# Designing a minibinder for DNA polymerase III subunit beta

The target is DNA polymerase III subunit beta from Aliivibrio.

Target sequence: MKKALFASVIMMALSSCQMTSLPQVDWQQDNKIEIMNTHIQLNSAVWIDQMPTIGTEEDESKLNVALTLTSKQVIAPELAIEKVVIRQGDDSWVLTDDEFEVRVHDNHTWEIAGQSFHNITADKLIDIAVQANDEWIIESDVQIDTVY

Starting binder: SDLYVLIFPFRDSDDGDDERRLVAVFFDPDTGSVRYVPFEDLDEEEQNEVYRQSRELYQEFRRLRRRQ

The predicted pose of the binder on its target:
């Protein structure tokens, strides 16, 4: 009885600790990985729109990402894109579920389209991490393009 | 009546070889009929449609799980 109660409390505490920490991104991972016997490659397009607008938007800079997953094999339709993490220097942040959309172009090409209003330095490189199922796919040193 | 399509990996269980194949499962909820077709046996138009439907269904499953 006491052991069963103690185990239940430990399980709750472990779950709580996991909920309060940032994901442990495997930043050493490659942009080419094998998931479910499928070789998937990540290519990242990242940009900020610098064109003047006649809008009433609050002058917020918006980082746009278009992350392309490609494979020569059919990408299993059950593949889950769980997280997108962006890192610049010592700063990192996670795109939430409503900040990215997975667009399936065909059975060999998926696009993760996302936006972030996090403060970034446009003339510095960033690192992109995609968590697919339980695996990380990393593209490092991505240049932020400026669109005029 | 709607036709529900899932594509899932089918593992050949012969001695743990990790080769997986995709199988399309057509389920008609009005009749209860089930049909299994290897994904590669579908023509290109069928492949595109069942892949799209299967992906949408998996995304709906994820949404329902998170709300629970």
């Amino acid at each position: 009885m006491k052991k069963a109660l103690f185990a239940s409390v430990i399980m709750m505490a472990l779950s709580s600790c996991q909920m309060t920490s940032l994901p442990q991104v495997d930043w050493q991972q490659d942009n080419k990985i094998e998931i479910m016997n499928t070789h998937i490659q990540l290519n990242s397009a990242v940009w900020i729109d610098q064109m003047p607008t006649i809008g009433t938007e609050e002058d917020e800079s918006k980082l746009n990402v278009a992350l392309t997953l490609t494979s020569k094999q059919v990408i299993a339709p059950e593949l889950a894109i769980e997280k997108v993490v962006i890192r610049q220097g010592d700063d990192s942040w996670v795109l939430t579920d409503d900040e990215f959309e997975v667009r399936v172009h065909d059975n060999h090409t998926w696009e993760i389209a996302g936006q972030s209003f996090h403060n970034i330095t446009a003339d510095k490189l960033i690192d992109i991490a995609v968590q697919a199922n339980d695996e990380w796919i990393i593209e490092s040193d991505v240049q932020i393009d400026t669109v005029y | 009546s709607d036709l529900y399509v899932l594509i899932f990996p089918f593992r050949d269980s012969d001695d743990g070889d990790d080769e997986r194949r995709l199988v399309a499962v057509f389920f008609d909820p009005d009749t209860g009929s089930v049909r299994y077709v290897p994904f590669e046996d579908l023509d290109e138009e069928e492949q595109n449609e069942v892949y799209r439907q299967s992906r949408e269904l998996y995304q709906e499953f994820r949404r329902l799980r998170r709300r629970q």

All structures and effects on binding are a model's predictions, presumably reasonable but not measured.

## Trial 1: Glutamate 19 to glycine, proline 38 to lysine, phenylalanine 39 to tyrosine, arginine 55 to histidine

The binder's Arg55 lies against target Pro77, Val104 and Trp110 and hydrogen-bonds to the backbone of Pro77 and Leu79. Phe39 touches target Val74, while Glu19 and Pro38 have no lasting contacts.

After these mutations, the predicted interaction is essentially undisturbed, and the starting design remains the running best. The binder shifts, His55 keeps only target Val104 and Trp110, and Tyr39 gains a hydrogen bond to target Asn107. Gains and losses may cancel.

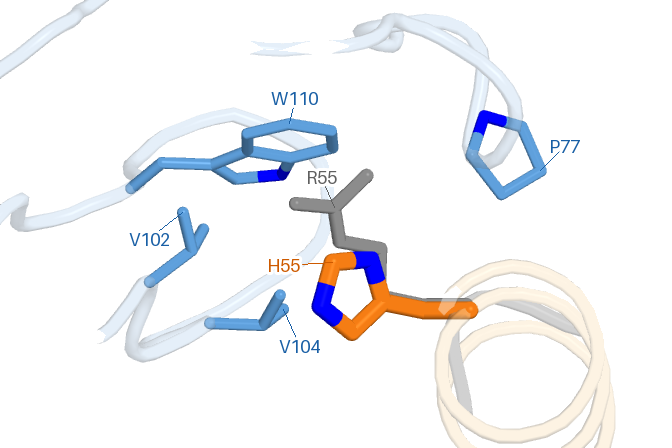
Arginine 55 (gray, old binder laid onto the new pose) to histidine (orange), with target Pro77, Val104 and Trp110 (blue). Here and below, any dashes link polar atoms that lie close in one sampled model; only those that persist from model to model count as bonds in the text.

## Trial 2: Arginine 55 to tyrosine, tyrosine 58 to tryptophan

On the binder's helix, Arg55 reaches the target backbone, Val104 and Trp110, and Tyr58 rests on target Pro77 and Glu78.

Put simply, the pair is predicted to make this binder stick more tightly, and it becomes the running best. Tyr55 covers target Val104 and Trp110, and Trp58 keeps its predecessor's partners. The binder shifts, giving up position 55's hydrogen bonds and Arg62's salt bridge to target Glu82. Broader rings on a largely nonpolar patch plausibly outweigh these losses.

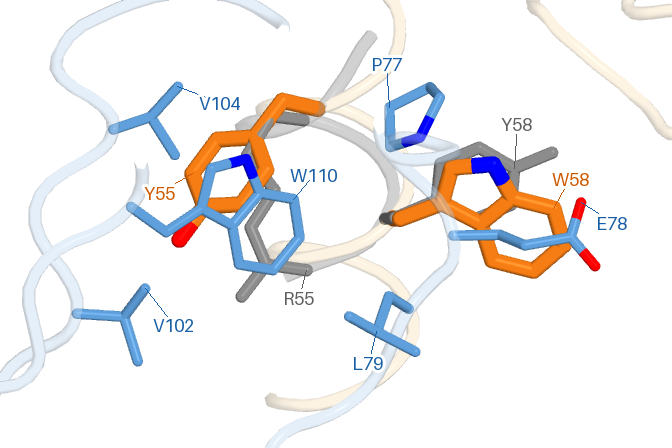
Arginine 55 to tyrosine and tyrosine 58 to tryptophan, with target Pro77, Glu78, Val104 and Trp110.

## Trial 3: Leucine 22 to methionine, tyrosine 51 to arginine, tyrosine 55 to valine, arginine 66 to lysine

The helix residue Tyr51 nestles among target Val74, Ile75, Pro77, Val104 and Asn107, hydrogen-bonding to Trp110 and the Ile75 backbone. Leu22 touches target Val74, Tyr55 covers target Val104 and Trp110, and Arg66 pairs with target Asp97.

The direction of predicted binding is sharply downward, and the variant is dropped. It cannot be placed reliably, so its contacts are unknown. Removing two interface rings is a likely cause.

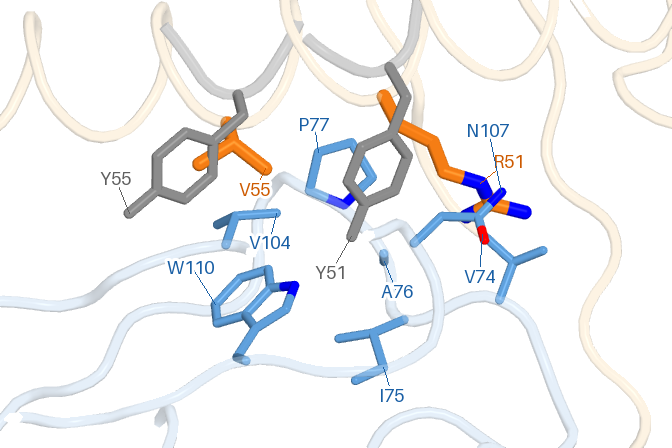
Tyrosine 51 to arginine and tyrosine 55 to valine, laid onto the earlier pose, with target Ile75, Pro77 and Trp110.

## Trial 4: Glutamate 19 to glycine, leucine 22 to tyrosine, phenylalanine 39 to tyrosine, asparagine 48 to glutamine

Leu22, on the binder's second strand, and Phe39, in a loop, both touch target Val74. Glu19 grazes target Asn37, and Asn48 on the helix has no regular partner.

This variant behaves in the model as a greatly improved binder and becomes the running best. Tyr22 spans target Val74 and Pro77. Tyr39 and Gln48 hydrogen-bond to target Asn107, Gln48 and Tyr51 meet target Asp106, and Arg20 gains a salt bridge to target Glu78. The mutations at 19 and 39 brought no net gain in trial 1, which suggests a role for the new ring at 22 or the longer amide at 48.

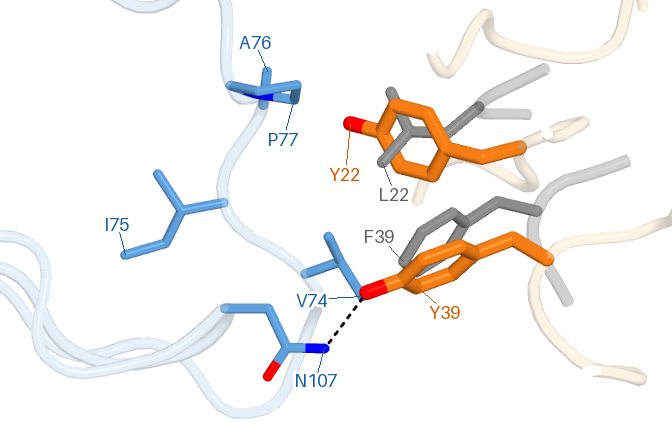
Leucine 22 and phenylalanine 39 to tyrosine, with target Val74, Pro77 and Asn107.

## Trial 5: Tyrosine 39 to serine, glutamine 48 to alanine, tyrosine 55 to threonine

The binder's Tyr39 and Gln48 hold target Asn107, while Tyr55 covers target Val104 and Trp110.

Due to these mutations, the predicted interaction is severely undermined, and they are discarded. Ser39 and Ala48 lose touch, the binder moves, and Thr55 meets target Pro77 and Val104 but not Trp110. The smaller side chains probably lack reach.

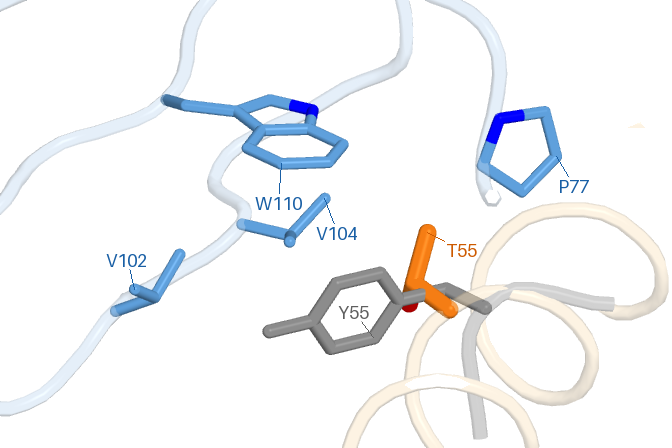
Tyrosine 55 to threonine, with target Pro77, Val104 and Trp110.

## Trial 6: Arginine 20 to proline, glutamine 48 to glutamate

The loop residue Arg20 touches target Met36 and pairs with Glu78. Gln48 engages target Asp106 and Asn107.

Put simply, this binder is expected to stick much as before, so the running best stands. Pro20 rests on target Asn37, while Glu48 disengages, perhaps repelled by target Asp106. The lost polar contacts appear dispensable here, unless proline compensates.

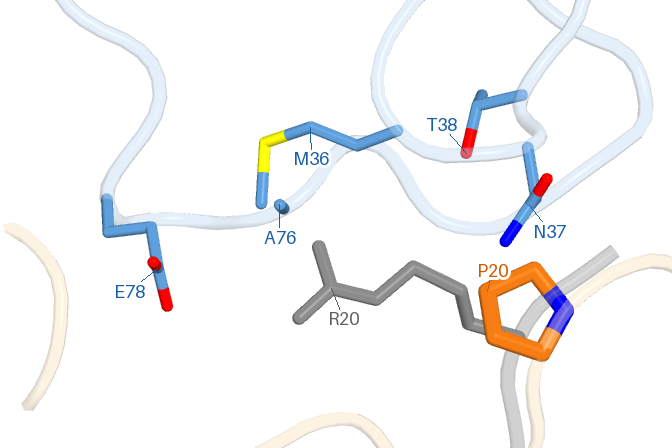
Arginine 20 to proline, with target Met36, Asn37 and Glu78.

## Trial 7: Arginine 20 to tyrosine, tyrosine 39 to serine, arginine 62 to leucine

Both binder arginines engage target Glu78, with Arg62 also touching target Ala80. Tyr39 bridges target Val74 and Asn107.

Predicted binding heads steeply downward, and the running best is unchanged. In a shifted arrangement, Tyr20 contacts target Val74, Ala76, Pro77 and Glu78, and Leu62 stays on target Ala80. However, Ser39 detaches, and Tyr22 and Gln48 lose contacts. The gains apparently cannot replace the hold around target Val74 and Asn107.

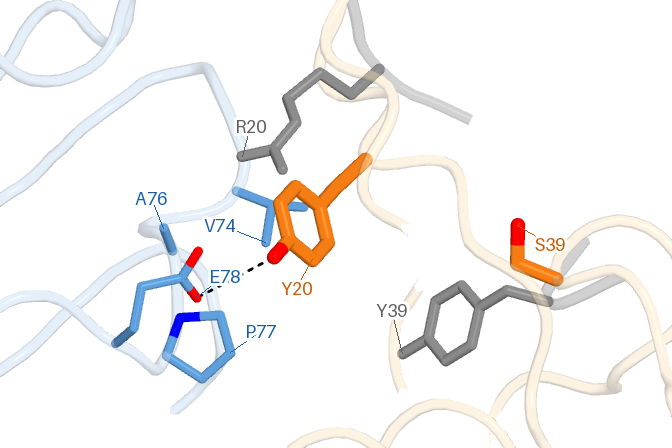
Arginine 20 to tyrosine and tyrosine 39 to serine, the old binder laid onto the new pose, with target Val74, Pro77 and Glu78.

## Trial 8: Tyrosine 22 to isoleucine, serine 54 to leucine, tyrosine 55 to leucine, arginine 62 to histidine

The binder's Tyr22 and Ser54 share target Pro77. Tyr55 covers target Val104 and Trp110, and Arg62 meets target Glu78 and Ala80.

The variant is modelled as a badly compromised binder and is set aside. The three new helix residues keep these partners, but the binder shifts and both Ile22 and Tyr39 lose theirs. Extra bulk at 54 or the missing rings may alter how it sits.

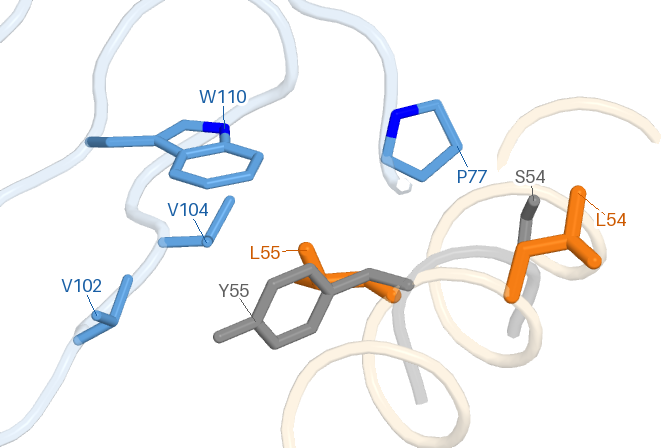
Serine 54 and tyrosine 55 to leucine, with target Pro77, Val104 and Trp110.

## Trial 9: Glycine 19 to glutamine, glutamine 47 to tyrosine, tyrosine 55 to proline

The binder's Gly19 brushes target Asn37 and Gln73, Gln47 skims target Asn107, and Tyr55 sits on target Val104 and Trp110.

Due to these mutations, the computed interaction is greatly undermined, and none is kept. No dependable complex emerges. Proline removes the aromatic ring and cannot donate a backbone hydrogen bond, so it probably also distorts the helix.

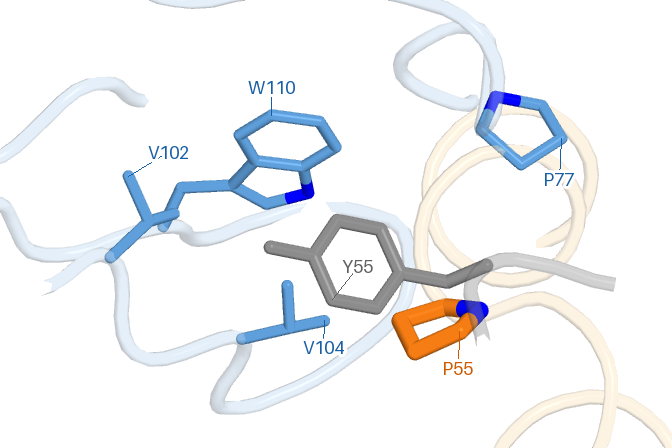
Tyrosine 55 to proline, laid onto the earlier pose, with target Val104 and Trp110.

## Trial 10: Aspartate 18 to leucine, tyrosine 55 to lysine

The loop residue Asp18 only grazes target Gln73, whereas Tyr55 presses against target Val104 and Trp110.

Put simply, the pair is predicted to make this binder stick far less tightly, and it is rejected. Leu18 finds no partner, and Arg62 trades the target Glu78 backbone for a salt bridge to Glu82. Lys55 touches target Pro77, Val104 and Trp110, but a flexible, charged chain is probably a poor substitute for a ring there.

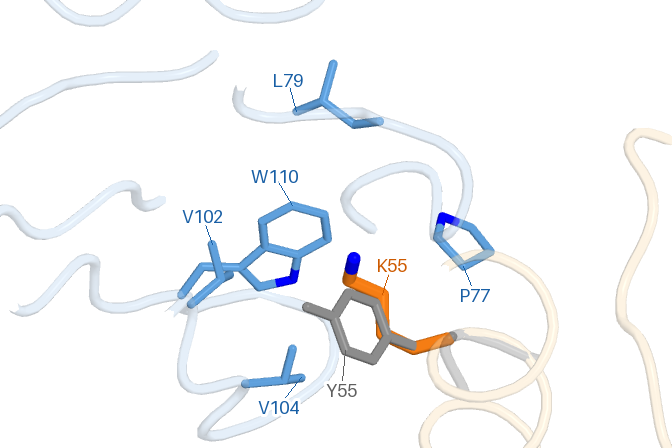
Tyrosine 55 to lysine, with target Pro77, Val104 and Trp110.

## Trial 11: Isoleucine 7 to leucine, arginine 20 to proline, leucine 42 to phenylalanine

Ile7, on the binder's first strand, and Leu42, in a loop, have no stable contacts in the running best. Arg20 engages target Met36 and Glu78.

The direction of predicted binding is upward, giving a new running best. Leu7 reaches target Pro77, Pro20 rests on target Asn37, and Phe42 stays off the interface. Since Pro20 brought no net gain in trial 6, leucine's fit may be what helps, although Glu48 could have masked a benefit there.

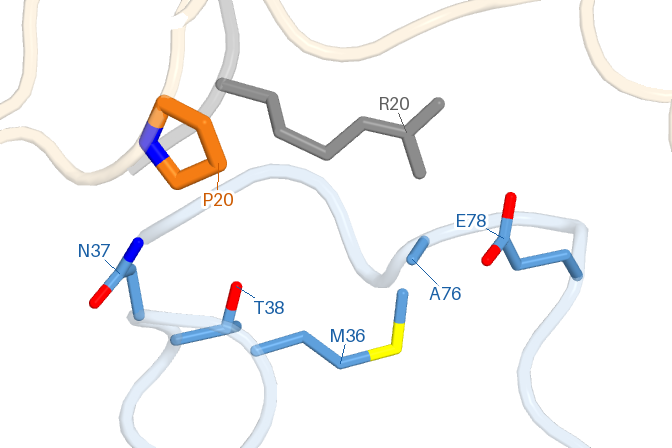
Arginine 20 to proline, with target Met36, Asn37 and Glu78.

## Trial 12: Glutamate 40 to aspartate, aspartate 43 to serine, arginine 67 to glutamine

None of these binder residues, two in a loop and one at the helix end, steadily touches the target.

The variant behaves in the model as roughly equivalent to the running best, which stays. The replacements also lack contacts, which likely explains the result.

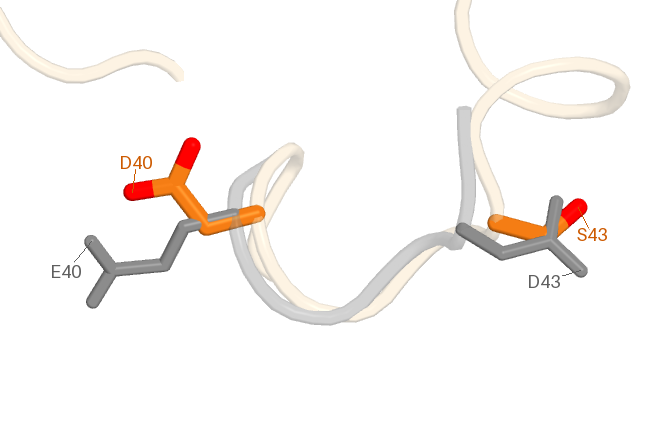
Glutamate 40 to aspartate and aspartate 43 to serine, with no target residue nearby.

## Trial 13: Aspartate 28 to asparagine, tyrosine 36 to threonine

These residues, on the binder's second and third strands, have no lasting target partners.

With these mutations, the predicted interaction is undisturbed, and neither is retained. Both positions stay disengaged. Elsewhere, Tyr22 touches target Pro77 and Gln59 hydrogen-bonds to the target backbone, without evident benefit.

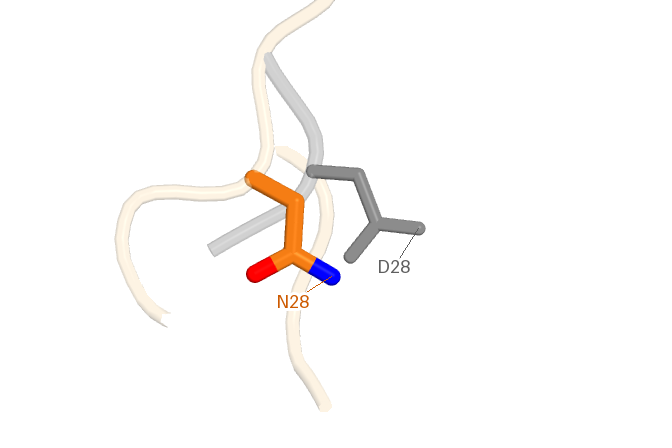
Aspartate 28 to asparagine, with no target residue nearby.

## Trial 14: Phenylalanine 8 to glutamate, tyrosine 22 to methionine

Phe8, on the binder's first strand, has no regular target contact, and Tyr22 leans on target Val74.

Put simply, this binder is expected to stick less tightly, and the running best holds. Met22 touches target Val74 and Ala76, but Asp17 loses its backbone hydrogen bond to target Gln73, and Gln48 loses part of its hold. The missing ring at 22 could be responsible, or Glu8, though off the interface, may unsettle the fold.

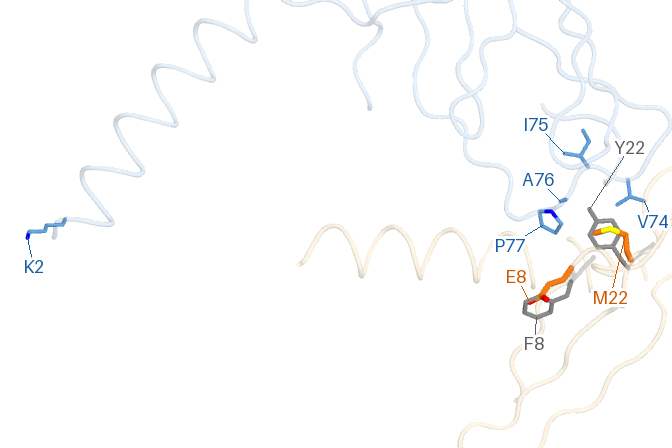
Phenylalanine 8 to glutamate and tyrosine 22 to methionine, with target Val74, Ala76 and Pro77.

## Trial 15: Tyrosine 22 to valine, glutamine 48 to glutamate, tryptophan 58 to phenylalanine

The binder's Tyr22 meets target Val74, Gln48 engages target Asp106 and Asn107, and Trp58 covers target Pro77 and Glu78.

Predicted binding turns sharply downward, and the mutations are dropped. Val22 and Phe58 keep their partners, but Glu48 disengages, Asp17 releases target Gln73, and Tyr51 leaves target Asp106. Glu48 was tolerated in trial 6, so the smaller side chains at 22 and 58 probably contribute.

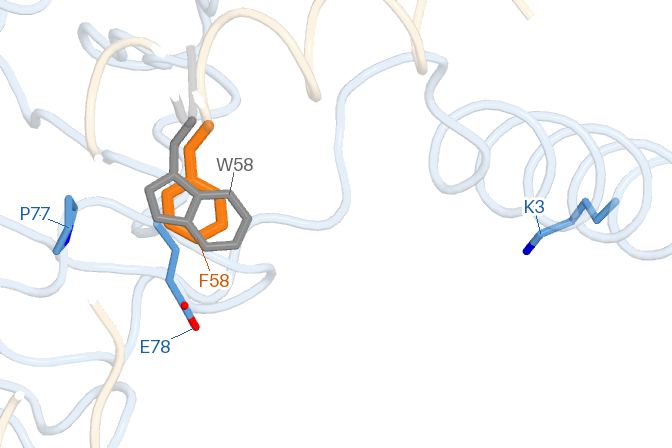
Tryptophan 58 to phenylalanine, with target Pro77 and Glu78.

## Trial 16: Tyrosine 4 to glutamate, phenylalanine 10 to tyrosine, glutamine 59 to valine

These binder residues, in a strand, a loop and the helix respectively, make no persistent target contacts.

The variant is modelled as about equal to the running best and is not adopted. Its new side chains likewise have no partners, presumably the reason little changes.

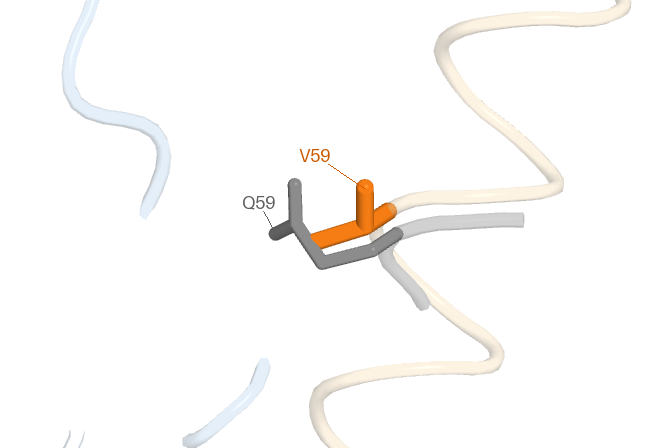
Glutamine 59 to valine, with no target residue nearby.

## The final design and what the target wants

The best design overall comes from trial 11 and carries the mutations of trials 2, 4 and 11. It is predicted to bind far better than the start, through a confidently modelled interface.

Final binder: SDLYVLLFPFRDSDDGDDGPRYVAVFFDPDTGSVRYVPYEDFDEEEQQEVYRQSYELWQEFRRLRRRQ

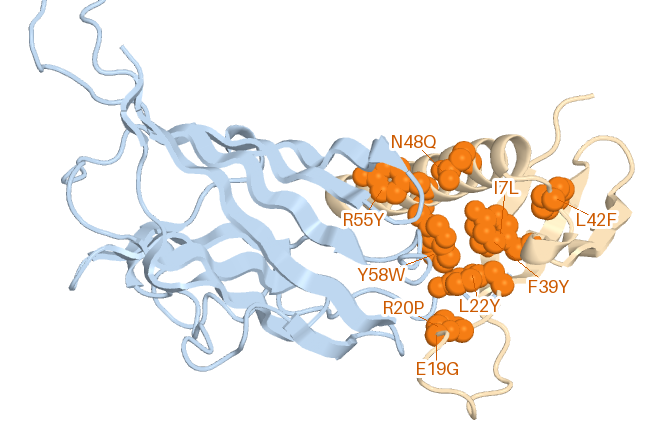
The final complex, with the target pale blue, the binder pale orange and side chains that differ from the start as orange spheres.

The predictions favor an aromatic face on the binder's helix. Tyr51 combines packing with hydrogen bonds to target Ile75 and Trp110, Tyr55 covers target Val104 and Trp110, and Trp58 lies over target Pro77 and Glu78. Around them, Leu7 and the small Ser54 meet target Pro77, a tyrosine at 22 covers target Val74, and Tyr39 and Gln48 hydrogen-bond to target Asn107, though Gln48 appears less essential. At the rim, Pro20 touches target Asn37 and Arg66 pairs with target Asp97.

The predictions disfavor replacing Tyr55 with an aliphatic residue, threonine, lysine or proline, shrinking Tyr39 to serine, and removing the ring at 22. Changes confined to positions off the interface make little difference. Because every mutation came with others, these preferences for single positions remain inferences.